Researcher: The site on Phascolarctobacterium regulatory protein RecX mixes nonpolar side chains and glycines with charged groups, mostly positive. How does a minibinder cover the greasy parts while accommodating the charges?

The target sequence is: MKPKVLRRKNNKTFDNEKDAYNYALTLLNYRDYSIAEMQEKLKKCSVSDADIKAVTDKLCGYGFLDEKRYALRVYDSWLAKKYYGKGYLKNTLQKRSVDDEIINEVAGLVEADAEIERCCAAADSYIKKKKINSFEDAMKVKAGLGRFLFARGFSVDLIKKTIAEKISYSGVDNYD

The starting binder is: MKEELKERIEKLAKNPEVVPRVVKYLLEGYEEVKKNGYGDPEEYLELIESIVEDFEEYLEKKR

Structure prediction before any mutation:
Amino acid sequence: MKPKVLRRKNNKTFDNEKDAYNYALTLLNYRDYSIAEMQEKLKKCSVSDADIKAVTDKLCGYGFLDEKRYALRVYDSWLAKKYYGKGYLKNTLQKRSVDDEIINEVAGLVEADAEIERCCAAADSYIKKKKINSFEDAMKVKAGLGRFLFARGFSVDLIKKTIAEKISYSGVDNYD
Amino acid sequence: MKEELKERIEKLAKNPEVVPRVVKYLLEGYEEVKKNGYGDPEEYLELIESIVEDFEEYLEKKR
Repeated sequence: MKPKVLRRKNNKTFDNEKDAYNYALTLLNYRDYSIAEMQEKLKKCSVSDADIKAVTDKLCGYGFLDEKRYALRVYDSWLAKKYYGKGYLKNTLQKRSVDDEIINEVAGLVEADAEIERCCAAADSYIKKKKINSFEDAMKVKAGLGRFLFARGFSVDLIKKTIAEKISYSGVDNYD
Repeated sequence: MKEELKERIEKLAKNPEVVPRVVKYLLEGYEEVKKNGYGDPEEYLELIESIVEDFEEYLEKKR
């Protein structure tokens, strides 16, 4: 029995501004977009550069496309993650080509005490799966925690303090 | 990577009380940051240097 060939969905293509605009509205009904992300979506639909600009300018003019509102929704989503630092938020916004002034404004909403709490929580989640019975274990966990927290966008100064607070050589150096 | 840090890492890796995989793991993290771009590689080197210093201080006290 030969396997059935599934019909591929055709990529949507638009050769006029009106159809591209209506498609962009359907996307915006599901979520916010950055300007760059919307432009990329339309480009994948073979929309001309002129029509892409016309569509995105029109969407911005009506307030359907709003870079700061998009960045604030990214902030809210990041806030719910709990184990990720401010650097992760900034990197996410930079990858979506959000304007630097908006990135700095949104990142400025992150309170220092909350960042410390997130870093500590992330560290605790990493450590709880570890058994530290020797100096070698402590070395491995310190190195692993540092790498783990860095990948989550915490600052090096905060990572250093968190490692020193959470992991010590005390009580593990008696196996010689 | 600064030449001084390289020398400190190499000396640490030759210490029989140091698990060689820990040193290699830190260096692999540096290469990963450079390839994947989820942070500044020079900031990661600051983290490596801090961890190396911590190991050096502990090992000196244990002598």

Modeller: It begins by laying its second and third helices, and the loop between them, against a largely helical surface. The binder has 63 residues, so any higher residue number belongs to RecX. All structures and outcomes here are computed, not measured.

Researcher: Take Val19 to Leu, Tyr38 to Phe, Asp54 to Leu and Lys62 to Arg. Val19 touches target Glu136, Tyr38 touches Phe150 and Ala151, Asp54 bonds with Lys142 and Tyr169, and Lys62 grazes the target's tail. Do these mutations make a weaker binder?

Modeller: Yes, it is predicted to be weaker. Leu19 keeps its contact and Arg62 stays peripheral, but Phe38 trades Phe150 for Asn91, and Leu54 gives up a salt bridge and hydrogen bond to rest on Met139. Either exchange could contribute.

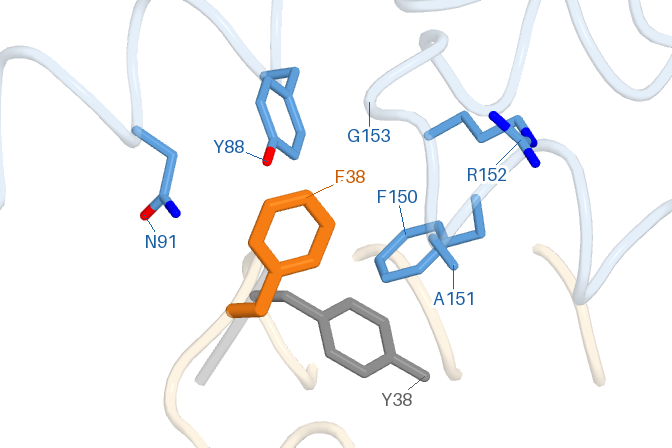
Tyr38 to Phe, with the old side chain gray, the new one orange and target residues, including Asn91, Phe150 and Ala151, blue. These views use one predicted model apiece and draw its polar contacts as dashes; some don't hold up in repeat predictions, and the text doesn't count them.

Researcher: Judge Leu26 to Glu, Gly29 to Ala, Glu46 to Asn and Leu59 to Val. The leucines rest on Ala143 and Phe135 respectively, while Gly29 skims Arg147 and Glu46 skims Val156. Does binding drop?

Modeller: Yes, predicted binding drops. Glu26 pairs with Arg147 and Ala29 touches it, Asn46 stays marginal, and Val59 loses Phe135. The binder's Tyr25 also loses contacts. Reduced nonpolar packing may outweigh the new salt bridge.

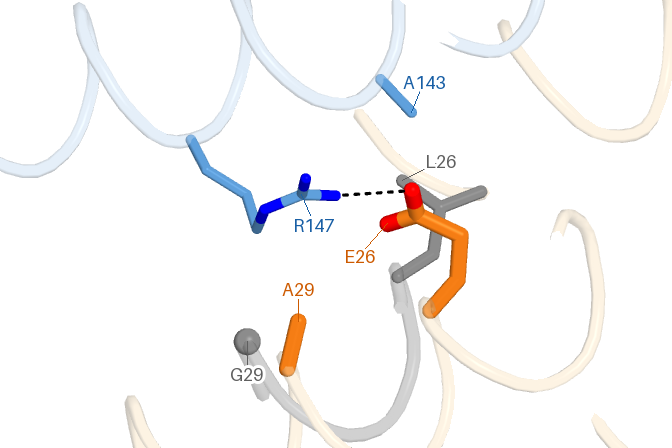
Leu26 to Glu and Gly29 to Ala, beside target Ala143 and Arg147.

Researcher: Tyr44, in the third helix, lies against Phe150. Does Tyr44 to Phe render the binder less effective?

Modeller: No, it is modelled as about equally effective. Phe44 keeps Phe150 and adds Arg147, suggesting the hydroxyl is dispensable. The starting design remains the baseline.

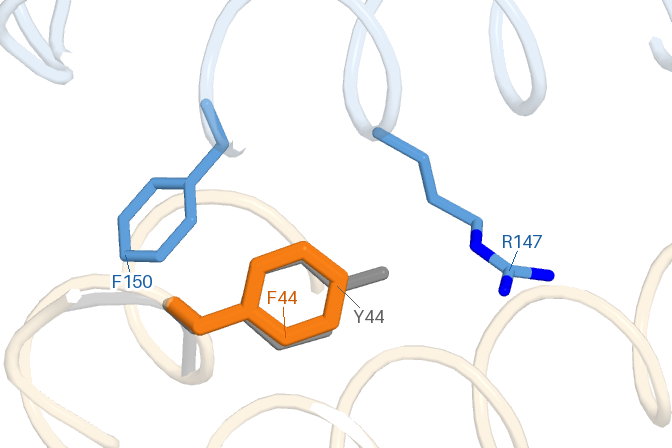
Tyr44 to Phe, beside target Arg147 and Phe150.

Researcher: Tyr25, in the second helix, covers Ala143, Gly144 and Arg147, with a backbone hydrogen bond to the last. Would skipping Tyr25 to His mean missing a better binder?

Modeller: No, it is expected to bind about the same. His25 retains only Ala143, so tyrosine's wider reach appears unnecessary.

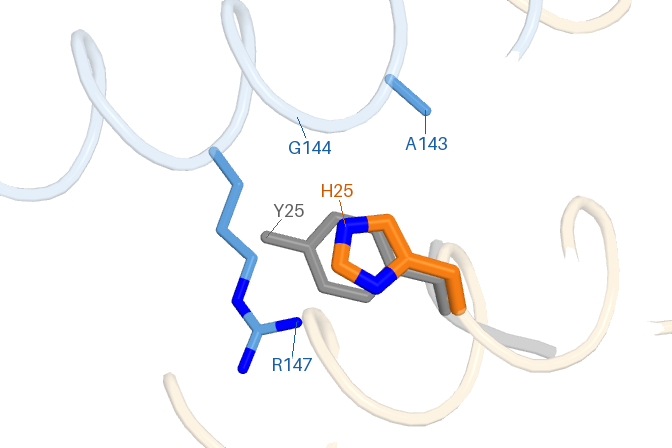
Tyr25 to His, beside target Ala143, Gly144 and Arg147.

Researcher: Leu47, in the third helix, sits among Gly146, Phe150, Val156 and Ile159. If I introduce Leu47 to Glu, does binding go down?

Modeller: Yes, predicted binding falls sharply, and no reliable bound arrangement emerges. The likely cause is the cost of stripping water from a carboxylate to bury it in a nonpolar pocket.

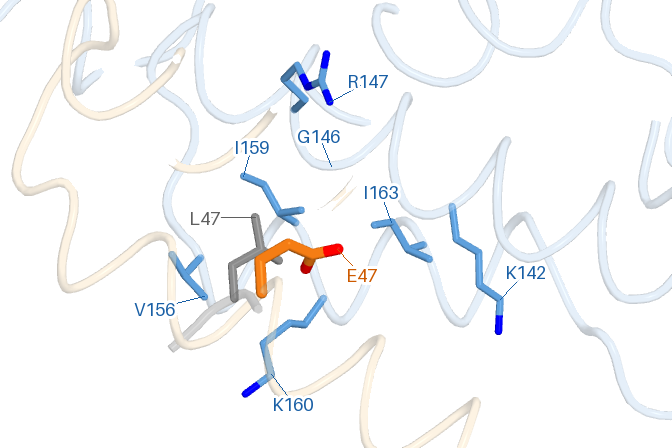
Leu47 to Glu, with target residues including Gly146, Val156 and Ile159.

Researcher: Consider Gly29 to Lys, Gly39 to Met, Asp40 to Phe and Leu47 to Asp. Leu47 occupies that pocket, Gly29 brushes Arg147, and the two loop residues brush Phe150. Is affinity enhanced over the baseline?

Modeller: No, computed affinity is greatly diminished, and the binder cannot be placed with confidence. An acid at 47 is again the suspect, though replacing the glycines could also hurt.

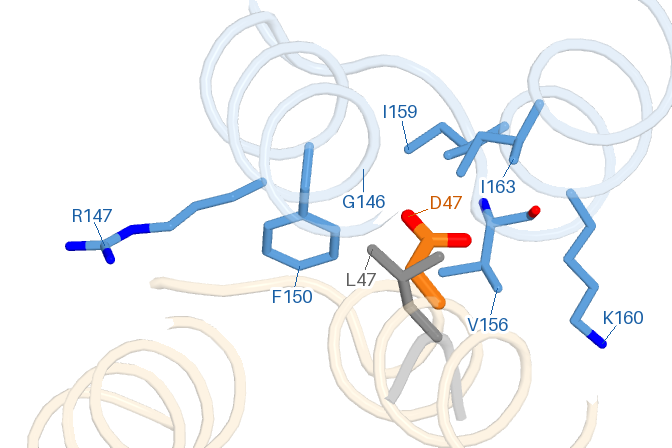
Leu47 to Asp, laid onto the earlier design's pose near target Gly146, Phe150, Val156 and Ile159.

Researcher: Now take Glu17 to Met, Val19 to Arg, Tyr25 to His and Asp54 to Val. Glu17 grazes Phe135 and Met139, Val19 meets Glu136, Tyr25 covers the Ala143 patch, and Asp54 pairs with Lys142. Is this a weaker binder?

Modeller: No, predicted binding is essentially unchanged. Met17 and Arg19 lie by Glu136, His25 hydrogen-bonds to Arg147, and Val54 meets Phe135 and Met139. New packing may offset the lost salt bridge.

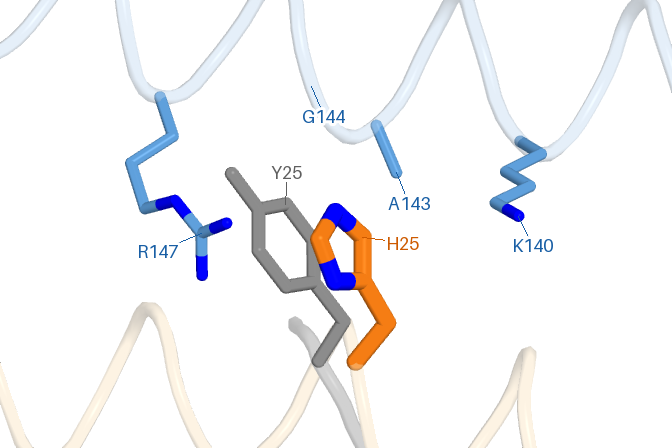
Tyr25 to His, with target Lys140, Ala143, Gly144 and Arg147.

Researcher: Judge Glu17 to Gln, Leu26 to Glu, Glu28 to Thr and Glu32 to Asp. Glu17 is peripheral and Leu26 rests on Ala143, while Glu28 grazes Arg147 and Glu32 forms a salt bridge with it. Does binding drop?

Modeller: Yes, it drops in the prediction. Gln17 and Thr28 make no lasting contact, Asp32 keeps the bridge, and Glu26 sits on Ala143. Both designs containing Glu26 fare worse, hinting that this position prefers a nonpolar residue, but neither isolates it.

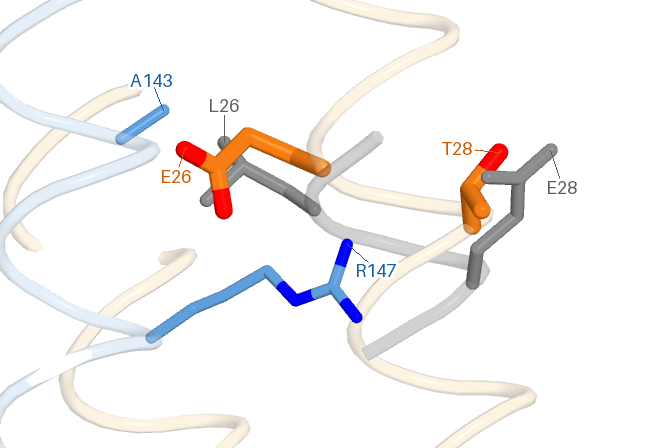
Leu26 to Glu and Glu28 to Thr, with target Ala143 and Arg147.

Researcher: What about Glu32 to Lys, Tyr38 to Phe, Asp54 to Asn and Leu59 to Phe? Their present partners include Arg147, Phe150, Lys142 and Phe135, respectively. Is the binder less effective?

Modeller: Yes, it is modelled as less effective. Lys32 puts a positive charge near Arg147, and Phe38 leaves Phe150 for Tyr88, Asn91 and Gly153. Asn54 hydrogen-bonds to Lys142, and Phe59 keeps Phe135. Repulsion and the displaced ring are both plausible causes.

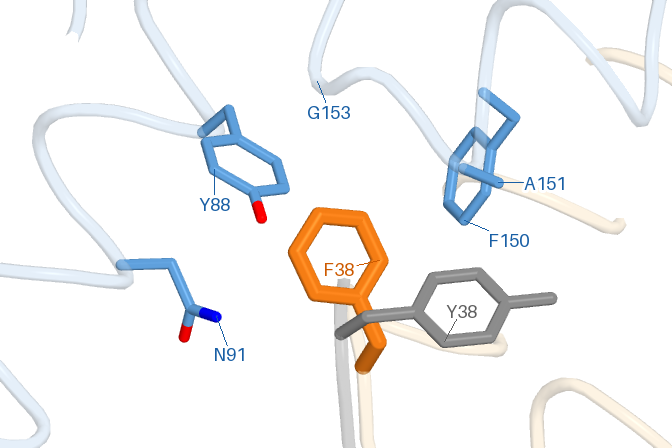
Tyr38 to Phe, among target Tyr88, Asn91, Phe150, Ala151 and Gly153.

Researcher: Another design combines Lys2 to Gln, Tyr44 to Phe, Glu46 to Arg and Asp54 to Glu. Lys2 has no steady partner, Tyr44 meets Phe150, Glu46 skims Val156, and Asp54 holds Lys142 and Tyr169. Would skipping it mean missing a better binder?

Modeller: Yes, keep it: it is predicted to bind better, and all four mutations enter the baseline. Arg46 lies on Val156 and pairs with Asp157, despite nearby Lys160. Glu54 keeps the Lys142 bridge while reaching Met139, Phe44 adds Arg147, and Gln2 stays free. The binder's Ile51 and Phe55 gain packing too. Since Phe44 alone changes little, positions 46 and 54 are the likelier contributors.

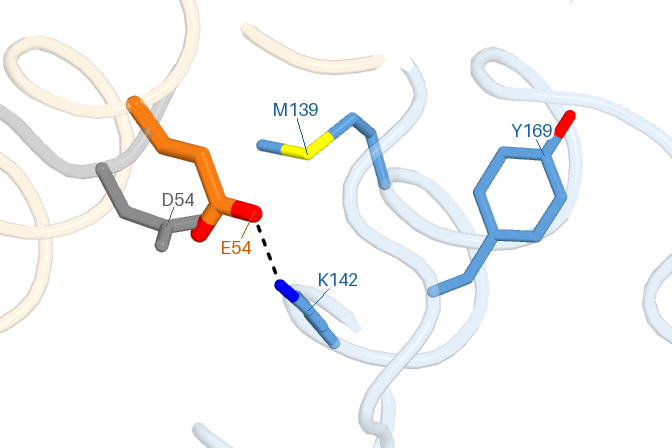
Asp54 to Glu, with target Met139, Lys142 and Tyr169.

Researcher: Pro16, in the loop before the second helix, has no stable target contact. If I introduce Pro16 to Leu, does binding go down?

Modeller: No, predicted binding goes up, and Leu16 joins the baseline. It makes no stable contact either, although the binder's Val18 gains Lys140 and its Val22 loses Met139. The contacts do not explain the gain.

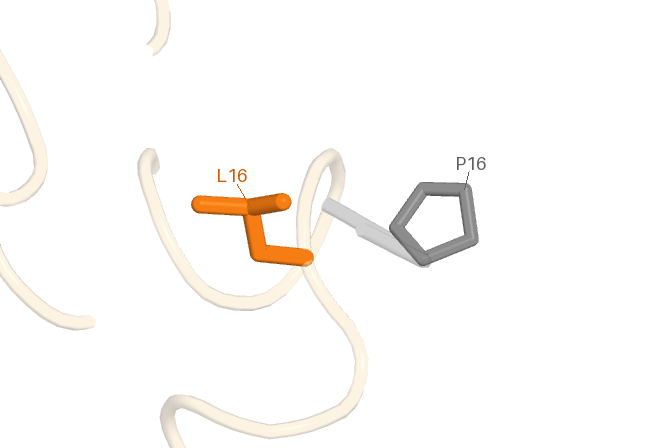
Pro16 to Leu, with the old binder laid onto the new pose and no target residue close enough to draw.

Researcher: Glu43, in the third helix, leans on Phe150. Does Glu43 to Asp enhance affinity over the baseline?

Modeller: No, computed affinity is comparable, so Glu43 stays. Asp43 still reaches Phe150, suggesting the extra length matters little.

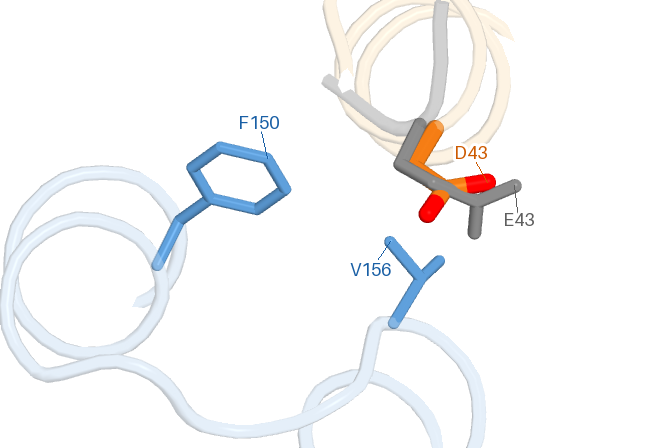
Glu43 to Asp, near target Phe150 and Val156.

Researcher: In this baseline, Leu47 rests against Gly146. Does Leu47 to Asp alone make a weaker binder?

Modeller: Yes, far weaker by prediction, with no trustworthy model of the complex. Even with leucine making fewer contacts now, its surroundings apparently still reject a buried negative charge.

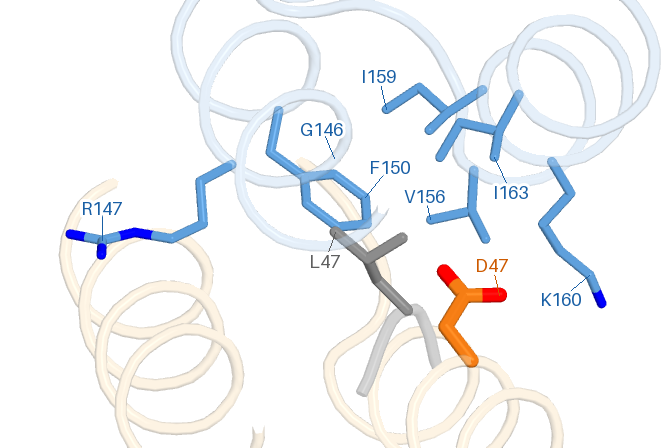
Leu47 to Asp, with target residues including Gly146, Phe150 and Ile159.

Researcher: Judge Glu53 to Asp, at a third-helix position without a steady target partner. Does binding drop?

Modeller: No, predicted binding holds steady. Asp53 also lacks a partner, which probably explains the indifference.

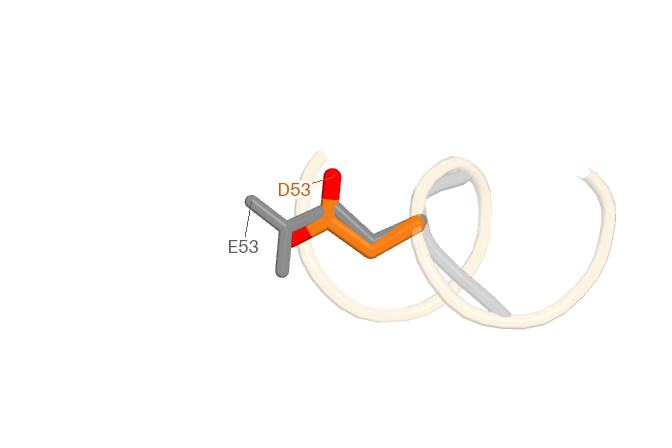
Glu53 to Asp, with no target residue near enough to show.

Researcher: Take Val18 to Lys, Gly29 to Trp, Tyr38 to Gln and Arg46 to Asn. Val18 touches Glu136 and Lys140, Gly29 skims Arg147, Tyr38 covers Phe150 and Ala151, and Arg46 pairs with Asp157. Is the binder less effective?

Modeller: Yes, it is predicted to be much less effective, and its placement is too uncertain to read contacts. Repulsion from Lys140, crowding by tryptophan, and the lost ring and salt bridge could all contribute.

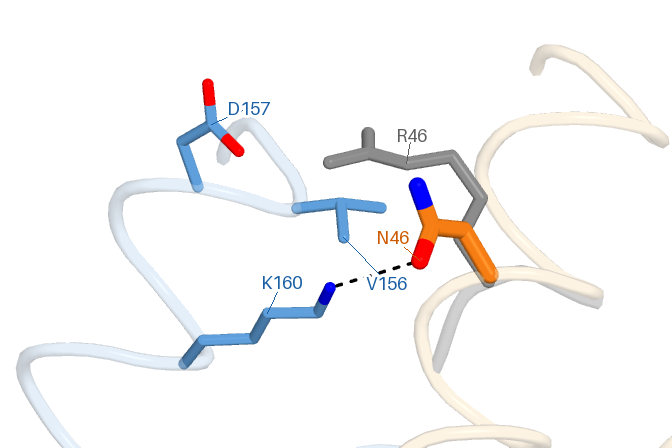
Arg46 to Asn, with target Val156, Asp157 and Lys160.

Researcher: Arg21, in the second helix, lies against the similarly charged Lys140. Would skipping Arg21 to Lys mean missing a better binder?

Modeller: No, expected binding is about the same. Lys21 loses the packing but remains a positive charge near Lys140, so that packing seems to count for little.

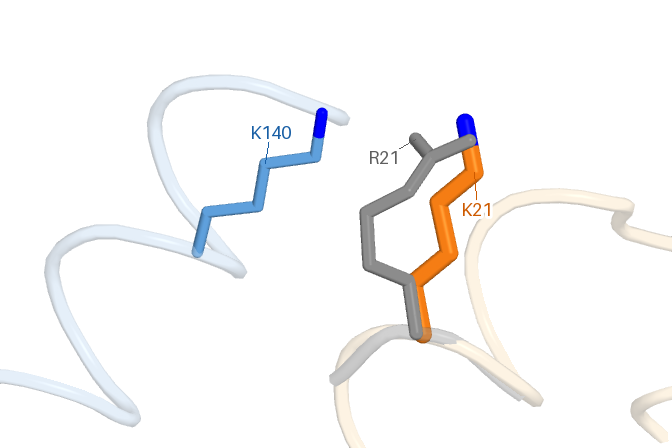
Arg21 to Lys, beside target Lys140.

Researcher: If I introduce Leu47 to Tyr, replacing the leucine against Gly146, does binding go down?

Modeller: No, it holds steady in the prediction, and Leu47 stays. Tyr47 contacts Gly146, Val156, Ile159, Lys160 and Ile163, and hydrogen-bonds to the Lys142 backbone. The pocket seems to accept a larger neutral residue, though more contacts bring no clear gain.

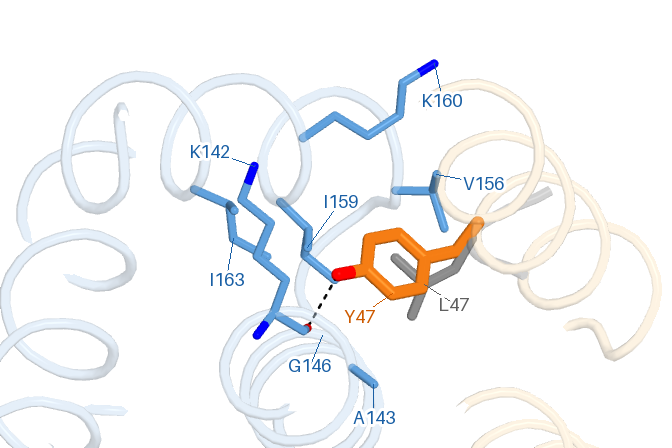
Leu47 to Tyr, with target residues including Lys142, Gly146, Val156, Ile159 and Ile163.

Researcher: Which design is best overall?

Modeller: The one carrying Lys2 to Gln, Pro16 to Leu, Tyr44 to Phe, Glu46 to Arg and Asp54 to Glu. It is predicted to bind far better than the start, with a confidently modelled interface.

Its sequence is: MQEELKERIEKLAKNLEVVPRVVKYLLEGYEEVKKNGYGDPEEFLRLIESIVEEFEEYLEKKR

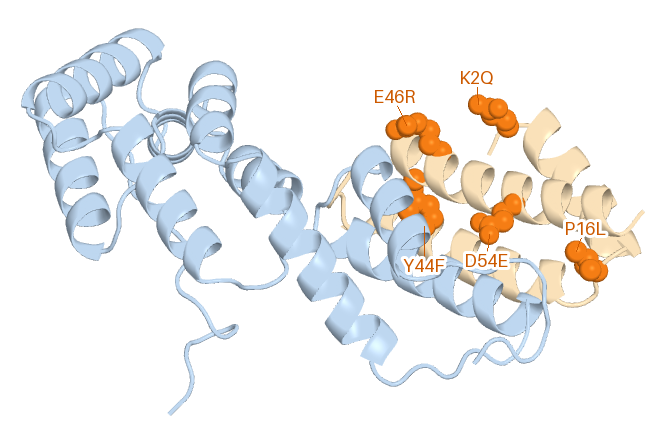
The final complex, with the target pale blue, the binder pale orange and side chains that differ from the start as orange spheres.

Researcher: So what does this target want from a binder?

Modeller: The predictions most clearly favor an uncharged, largely nonpolar residue at binder position 47, either leucine or tyrosine, over target Gly146. In the best design, Tyr38 and Phe44 meet Phe150, Tyr25 and Leu26 cover Ala143, and Ile51, Phe55 and Tyr58 cover the patch formed by Phe135 and Met139. Histidine also serves at 25, and tyrosine at 44.

Around that core, they favor complementary charges: Arg46 for Asp157, Glu54 for Lys142, and Glu28 and Glu32 for Arg147, though none is tested alone. Leucine at 16 helps without a steady target contact. Above all, avoid an acid at 47. On weaker evidence from combined mutations, also avoid glutamate at 26, lysine at 32 and replacing Tyr38.